Mutating a minibinder against a SiaC family protein

The target was a SiaC family regulatory phosphoprotein domain-containing protein from unclassified Bacteroidota.

Target sequence: MENLNIESYHGTIPKVVFDAQTGDCEISGESSPEDVLIFFQELNNWFDEYIENVKGPISLTLNLNYFNTSSSRGIFRILTILKKYQDTGGEVKITWYYDKDDQDMYEEIIDHSEDADISILKVRHN

Starting binder sequence: MKGYKSFEEWLKDLEKLAKENGIESFSISEDGELASLKQKDVEMQVAEDNDDKIQYIKNGKAGEIADISPEDIIKAFLQ

The predicted pose of the binder on its target:
């Protein structure tokens, strides 16, 4: 299967780098896509194909300065896919960066972790 | 992280203890913000949290966020 690479765009489309050989996945920047369902469906399809065909480890890194409510729901959907994989024996690690001054992002990580019932390492930018 | 000037210094002691306890794999991320430990079927990630506290996730399960020493991390990893 192929890697997924999406270039960032003007604070609305985050950068996406998913590596099919290693399972190393990163979403970074800002997320407020106009076609939010299309954007996140492409990410979900990649994870579904990787889980079905590669069955390898997944290491997801989230490094987001901002995301809107619809992106928050899209991220939650990704986390539920990963939780299901982890429950069937898949190796999943999730790290989510936040700035030490960004209490809202810190709380968002906690909320997503609780809602999806999956552990997330909160990595503080000092 | 009482007794340490920085998370970097805390991690140096953790690395030393991991080696002394025969832990097969220890790495620090390129940005220095987290460490990974692995031996056989055990894996753990460790990072600084707010208020100079430490968080860790062992085999997908989060530990209590507290003022944890490098020695305490090694104990948690081995148990």
């Amino acid at each position: 299967m192929e890697n997924l690479n999406i270039e960032s765009y003007h604070g609305t489309i985050p950068k996406v780098v998913f590596d099919a050989q290693t399972g190393d996945c990163e979403i970074s920047g800002e997320s407020s896509p106009e076609d939010v369902l299309i954007f996140f469906q492409e990410l979900n399809n990649w994870f579904d194909e990787y889980i079905e065909n590669v069955k390898g480890p997944i290491s997801l890194t989230l490094n987001l300065n901002y995301f809107n409510t619809s992106s928050s729901r899209g991220i939650f959907r990704i986390l539920t896919i990963l939780k299901k994989y982890q429950d069937t024996g898949g190796e999943v690690k999730i790290t989510w960066y936040y700035d030490k001054d960004d209490q809202d992002m810190y709380e968002e990580i906690i909320d997503h972790s609780e809602d999806a019932d999956i552990s997330i390492l909160k990595v503080r930018h000092n | 992280m009482k007794g340490y000037k920085s998370f970097e210094e805390w991690l140096k002691d953790l690395e030393k203890l991991a080696k002394e306890n025969g832990i097969e794999s220890f790495s620090i991320s390129e940005d220095g913000e987290l460490a990974s430990l692995k031996q056989k079927d055990v894996e753990m990630q460790v990072a600084e949290d707010n208020d100079d506290k430490i968080q860790y996730i062992k085999n997908g399960k989060a530990g209590e966020i507290a003022d944890i020493s490098p020695e305490d991390i090694i104990k948690a990893f081995l148990q």

All structures and mutation effects described here were inferred from computational predictions rather than measured.

The first variant carried E48D, in the binder's third strand, where E48 lay against target R124 and formed a salt bridge with it. Predicted target engagement improved relative to the starting design. D48 kept the salt bridge without the packing, so the shorter side chain may have presented the same charge with less flexibility. E48D was carried forward.

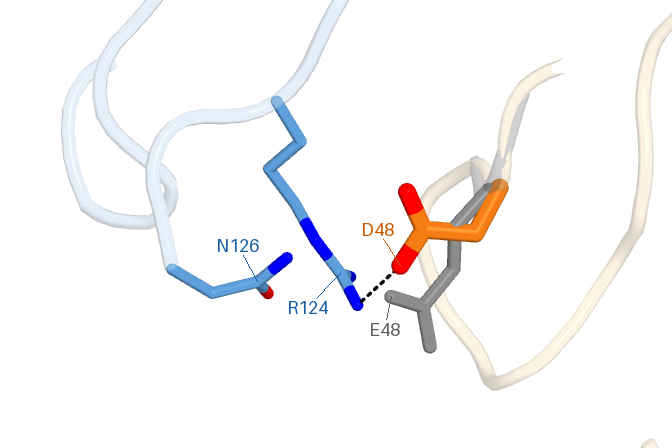
E48D near target R124 and N126, with the old side chain in gray, the new one in orange and target residues in blue. The close-ups each come from a single predicted structure, whose polar contacts are dashed; only those that persist from model to model count as bonds in the text.

Next came D49N. Binder D49 rested against target Y106 and hydrogen-bonded to it, formed a salt bridge with K122, and made a backbone hydrogen bond to R124. The mutation was predicted to be a large setback, and no reliable binding arrangement emerged. Asparagine is nearly the same size as aspartate but neutral, which suggested that the negative charge mattered here.

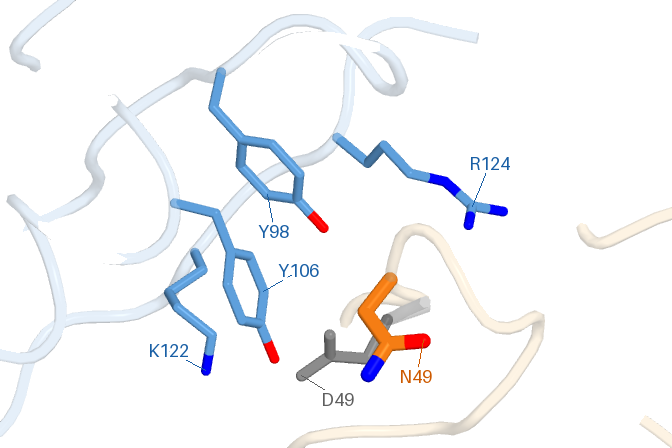
D49N laid onto the earlier design's pose, with target Y98, Y106, K122 and R124.

D48H and N50E were tried together. Binder D48 paired with target R124, while N50 hydrogen-bonded to Y98 and R124 and touched Y106. With both in place, the binder was predicted to fall far below the best design so far, and it could not be placed with confidence. Losing the acid at 48 or replacing the short amide at 50 could each have been responsible.

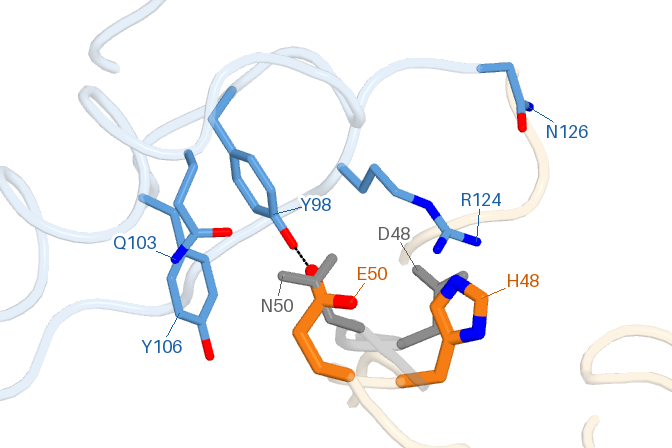
D48H and N50E with target Y98, Q103, Y106 and R124.

I57L altered the binder's fourth strand, where I57 lay across target S119, I120 and L121. The predicted effect on binding was neutral. L57 kept S119 and L121 but lost I120. Binder G60 and K61 reached target Q86, while binder D31 lost its hydrogen bond to target Y97, and binder L34 and Q45 left target L121. These shifts may have offset one another, and I57 was retained.

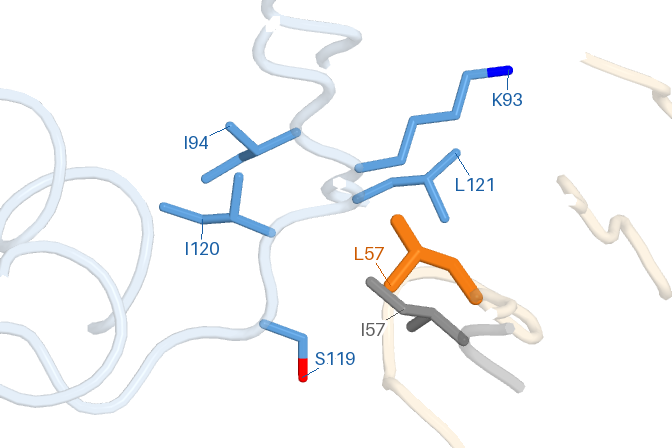
I57L with target S119, I120 and L121.

E33A shortened a binder loop residue that leaned on target V123. The mutation raised the predicted affinity, although A33 only grazed target Y97, V123 and R124. No new interaction explained the gain, but it may have helped to remove a charge from beside a nonpolar valine. E33A joined E48D in the best design so far.

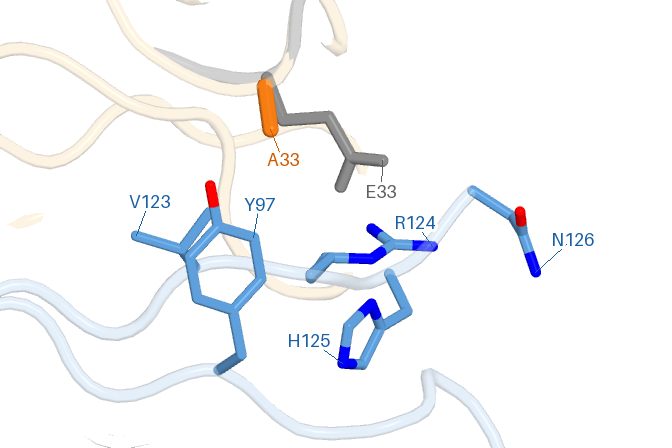
E33A with target Y97, V123 and R124.

The next variant combined D48E with I65P. Binder D48 formed the salt bridge to target R124, and I65, in a loop, brushed K122. Predicted engagement was greatly reduced relative to the best design so far. E48 kept the bridge and lay against R124 again, while P65 skimmed Y106 and K122. Glutamate had already been the less favored acid at 48, and proline may have added backbone strain, but their shares of the loss could not be separated.

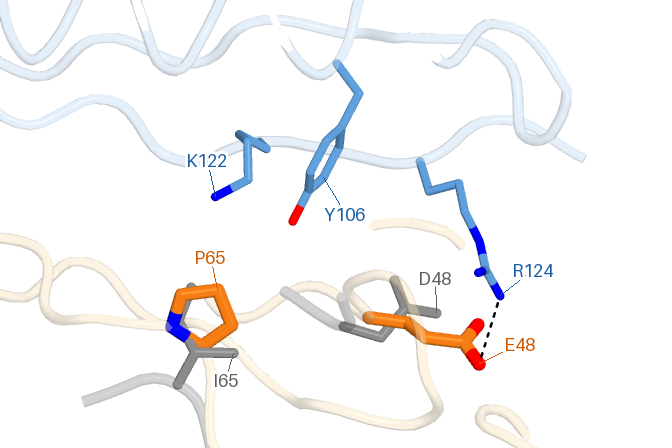
D48E and I65P with target Y106, K122 and R124.

Q55I was paired with K61E. Binder Q55, in the fourth strand, nestled against target L121 and K122 and hydrogen-bonded to the K122 backbone, whereas loop residue K61 had only slight contact with S119. The pair was likely a major setback, as the prediction gave no dependable complex. Isoleucine cannot make a side-chain hydrogen bond, which offered one explanation, though the charge reversal at 61 could also have contributed.

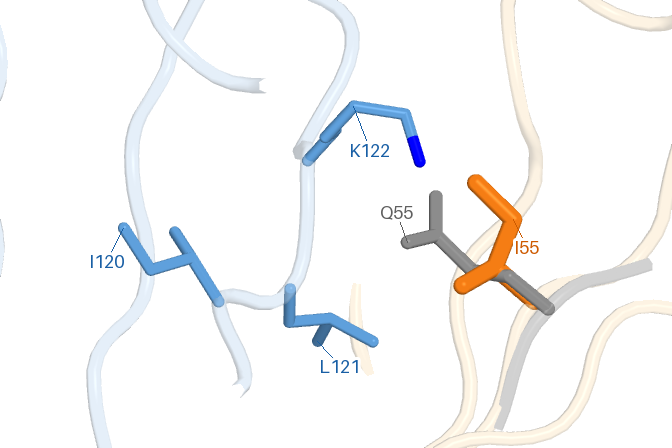
Q55I laid onto the earlier design's pose, with target I120, L121 and K122.

D48W and A62Y introduced aromatic side chains. Binder D48 held its ion pair with target R124, and the backbone of loop residue A62 hydrogen-bonded to S119. So modified, the binder was predicted to underperform the best design so far by a wide margin. W48 lay against R124 with no salt bridge. Y62 touched target S119 and I120 and hydrogen-bonded to S113 and the I120 backbone. The added contacts apparently did not make up for the interactions they replaced.

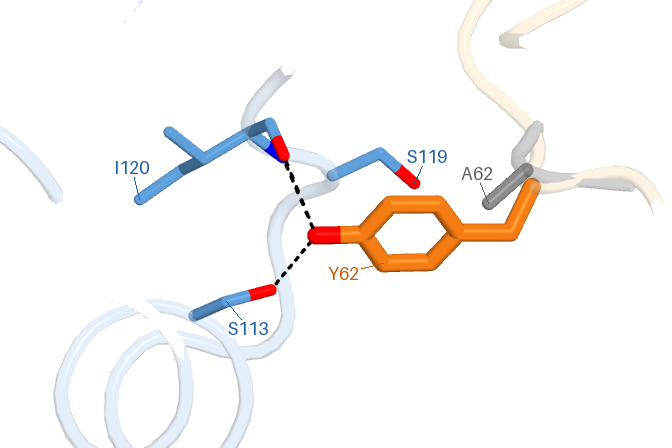
A62Y with target S113, S119 and I120.

E43R and V46T both lay in the binder's third strand, where E43 touched target K93 and V46 only just reached L121. Their predicted effect on binding was strongly negative, and the binder's position became uncertain. Arginine could have been repelled by K93, or the more polar threonine could have unsettled the binder's own packing.

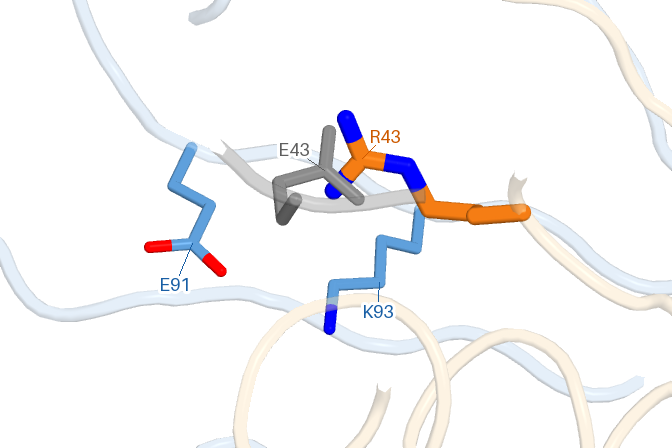
E43R laid onto the earlier design's pose, with target E91 and K93.

Q55E turned the binder amide that met target L121, K122 and the K122 backbone into an acid. It lowered the predicted affinity sharply. E55 preserved those contacts and even added a salt bridge to K122, and binder N50 gained contacts with target K100 and R124. However, binder D49 lost its own bridge to K122 and its hold on Y106. The two acids may have competed for one lysine, so a new salt bridge has to be weighed against what it displaces.

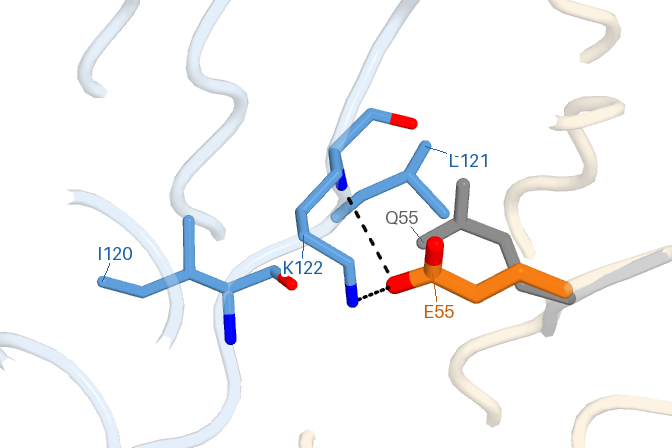
Q55E with target I120, L121 and K122.

L34I changed a binder loop residue that covered target L121 and V123. Predicted engagement was comparable to that of the best design so far. I34 covered the same residues, suggesting that this nonpolar patch tolerated a different branching pattern. The mutation was not kept.

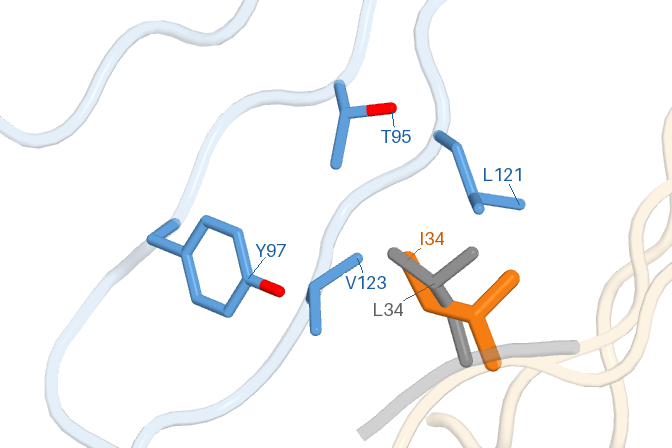
L34I with target T95, Y97, L121 and V123.

Q45H replaced a glutamine in the binder's third strand that lay against target K93 and L121. It was predicted to be a severe setback. H45 stayed with K93 but lost L121, perhaps because a rigid ring could not fit between the two as the flexible glutamine had.

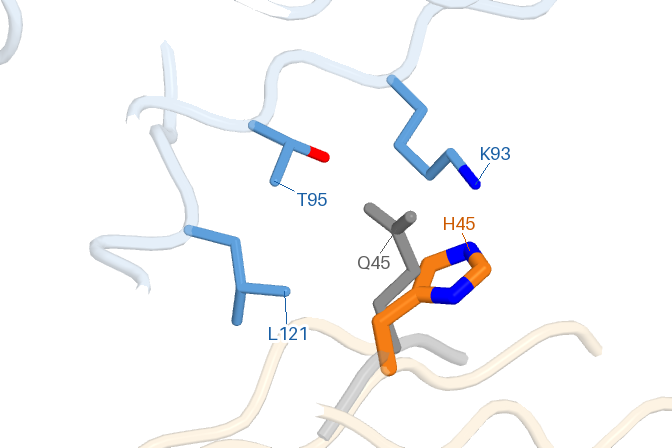
Q45H with target K93, T95 and L121.

Q55M was then combined with I57L. Binder Q55 contacted target L121 and K122, including the backbone hydrogen bond, and I57 spanned S119 through L121. With these mutations, the binder was predicted to underperform the best design so far. Both new side chains touched only L121. Because I57L alone had been neutral in an earlier design, suspicion fell mainly on methionine, which could not supply the hydrogen bond to K122.

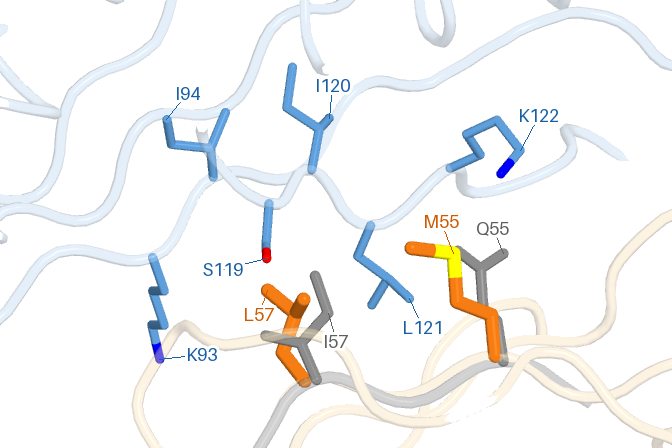
Q55M and I57L with target S119, I120, L121 and K122.

Another variant joined Q55A with G60D. Binder Q55 again started against target L121 and K122, while the backbone of G60, in a loop, hydrogen-bonded to S119. The modelled effect on binding was markedly negative. A55 hardly reached L121 and K122, and D60 made only glancing contact with Q86 and S119. Both original hydrogen bonds were gone, and either the truncation or the loss of glycine's backbone freedom could have caused the decline.

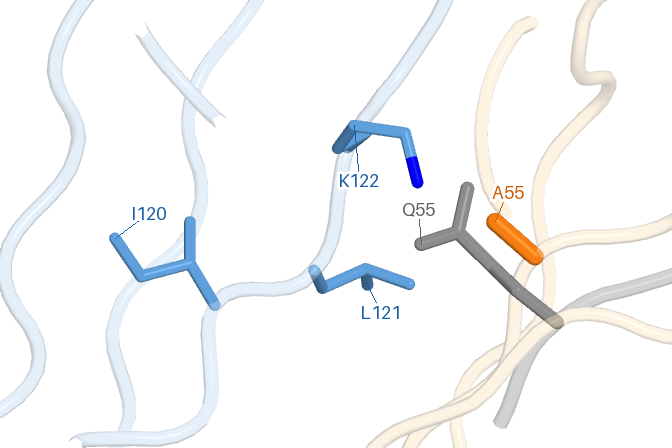
Q55A with target I120, L121 and K122.

D41N neutralized a binder loop residue that had no persistent contact with the target. It left the predicted affinity about the same, and N41 also stayed clear of the target. Unlike the same substitution at 49, it broke no interface salt bridge, which probably explained the difference. D41 was retained.

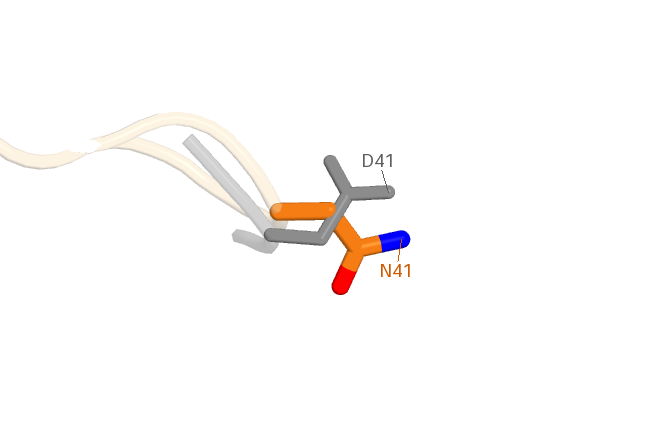
D41N, with no target residue close enough to be drawn.

L17F and L34F were made together. Binder L17 sat in the first helix without lasting target contact, and L34 covered target L121 and V123. Predicted engagement improved relative to the best design so far. F34 kept those contacts and extended to target T95, binder E43 came against target E91, and F17 remained out of contact. The broad ring at 34 plausibly covered the strand surface better, but F17 might have helped within the binder, so neither could take sole credit. Both were carried forward.

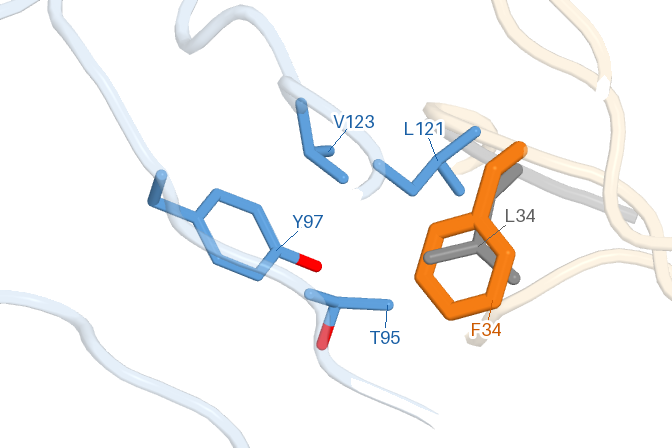
L34F with target T95, Y97, L121 and V123.

Q45F put a phenylalanine where the binder's glutamine met target K93 and L121. The prediction marked it as a likely setback. F45 touched both residues, but neighboring binder E43 lost its contacts with target E91 and K93, including a salt bridge to K93. As with histidine, a rigid ring seemed to fit poorly, this time at a neighbor's expense.

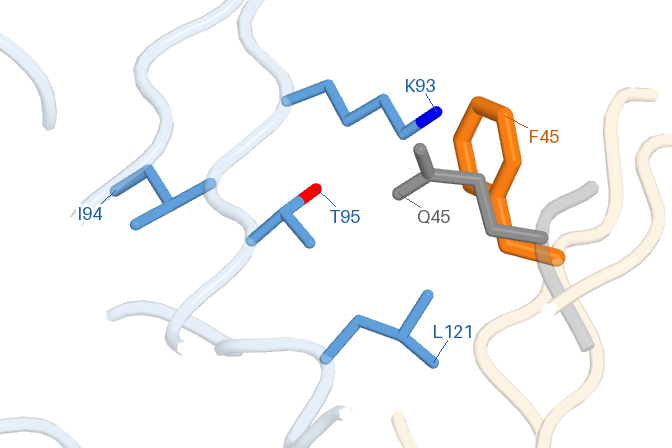
Q45F with target K93, T95 and L121.

Q45S was tried with V46W. Binder Q45 rested on target K93 and L121, and V46 was at the fringe of L121. With this pair in place, the binder was predicted to do far worse than the best design so far, and no trustworthy complex was obtained. Serine may have been too short to preserve the contacts, or tryptophan too bulky for its surroundings.

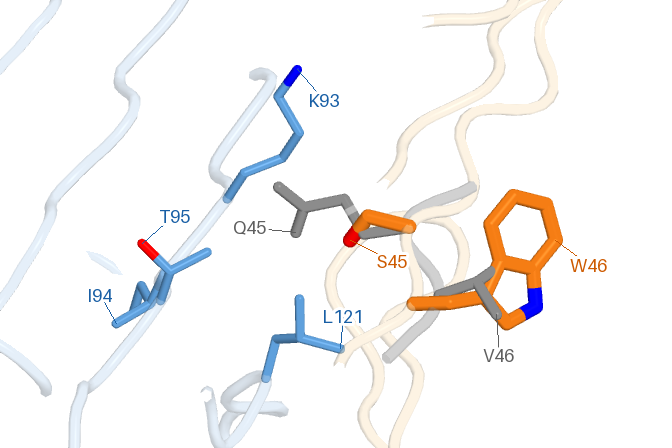
Q45S and V46W laid onto the earlier design's pose, with target K93, T95 and L121.

The best design overall carried L17F, E33A, L34F and E48D. It was predicted to bind far better than the starting design, and its interface was modelled with confidence.

Final binder sequence: MKGYKSFEEWLKDLEKFAKENGIESFSISEDGAFASLKQKDVEMQVADDNDDKIQYIKNGKAGEIADISPEDIIKAFLQ

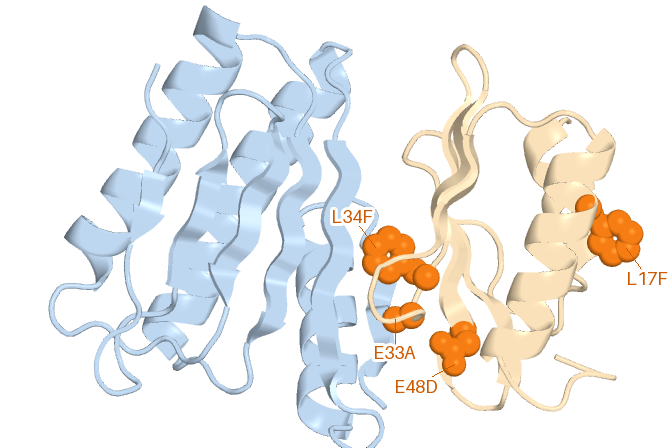
The final complex, with the target in pale blue, the binder in pale orange and side chains that differ from the start as orange spheres.

Taken together, the predictions favored a binder that covered the target's S119 to R124 stretch with a mix of nonpolar and precisely placed polar groups. On the polar side, they favored aspartate at binder 48 for target R124, aspartate at 49 for K122 and Y106, and a neutral glutamine at 55 bonding to the K122 backbone. In the final model, binder G60 and A62 also made backbone hydrogen bonds to target S119, D31 bonded to Y97, N50 touched Y106, and K38 and E43 formed salt bridges with E91 and K93, respectively.

Around target L121 and V123, the predictions favored hydrophobic cover from binder 34, with phenylalanine preferred when accompanied by F17, and accepted isoleucine or leucine at 57. Glutamine suited position 45, between target K93 and L121, and a small alanine suited 33. They argued against neutralizing binder D49, adding a competing acid at 55 or placing a ring at 45. Variants that removed the acid at 48 or put a nonpolar residue at 55 also fared poorly in the predictions, although each carried a second mutation.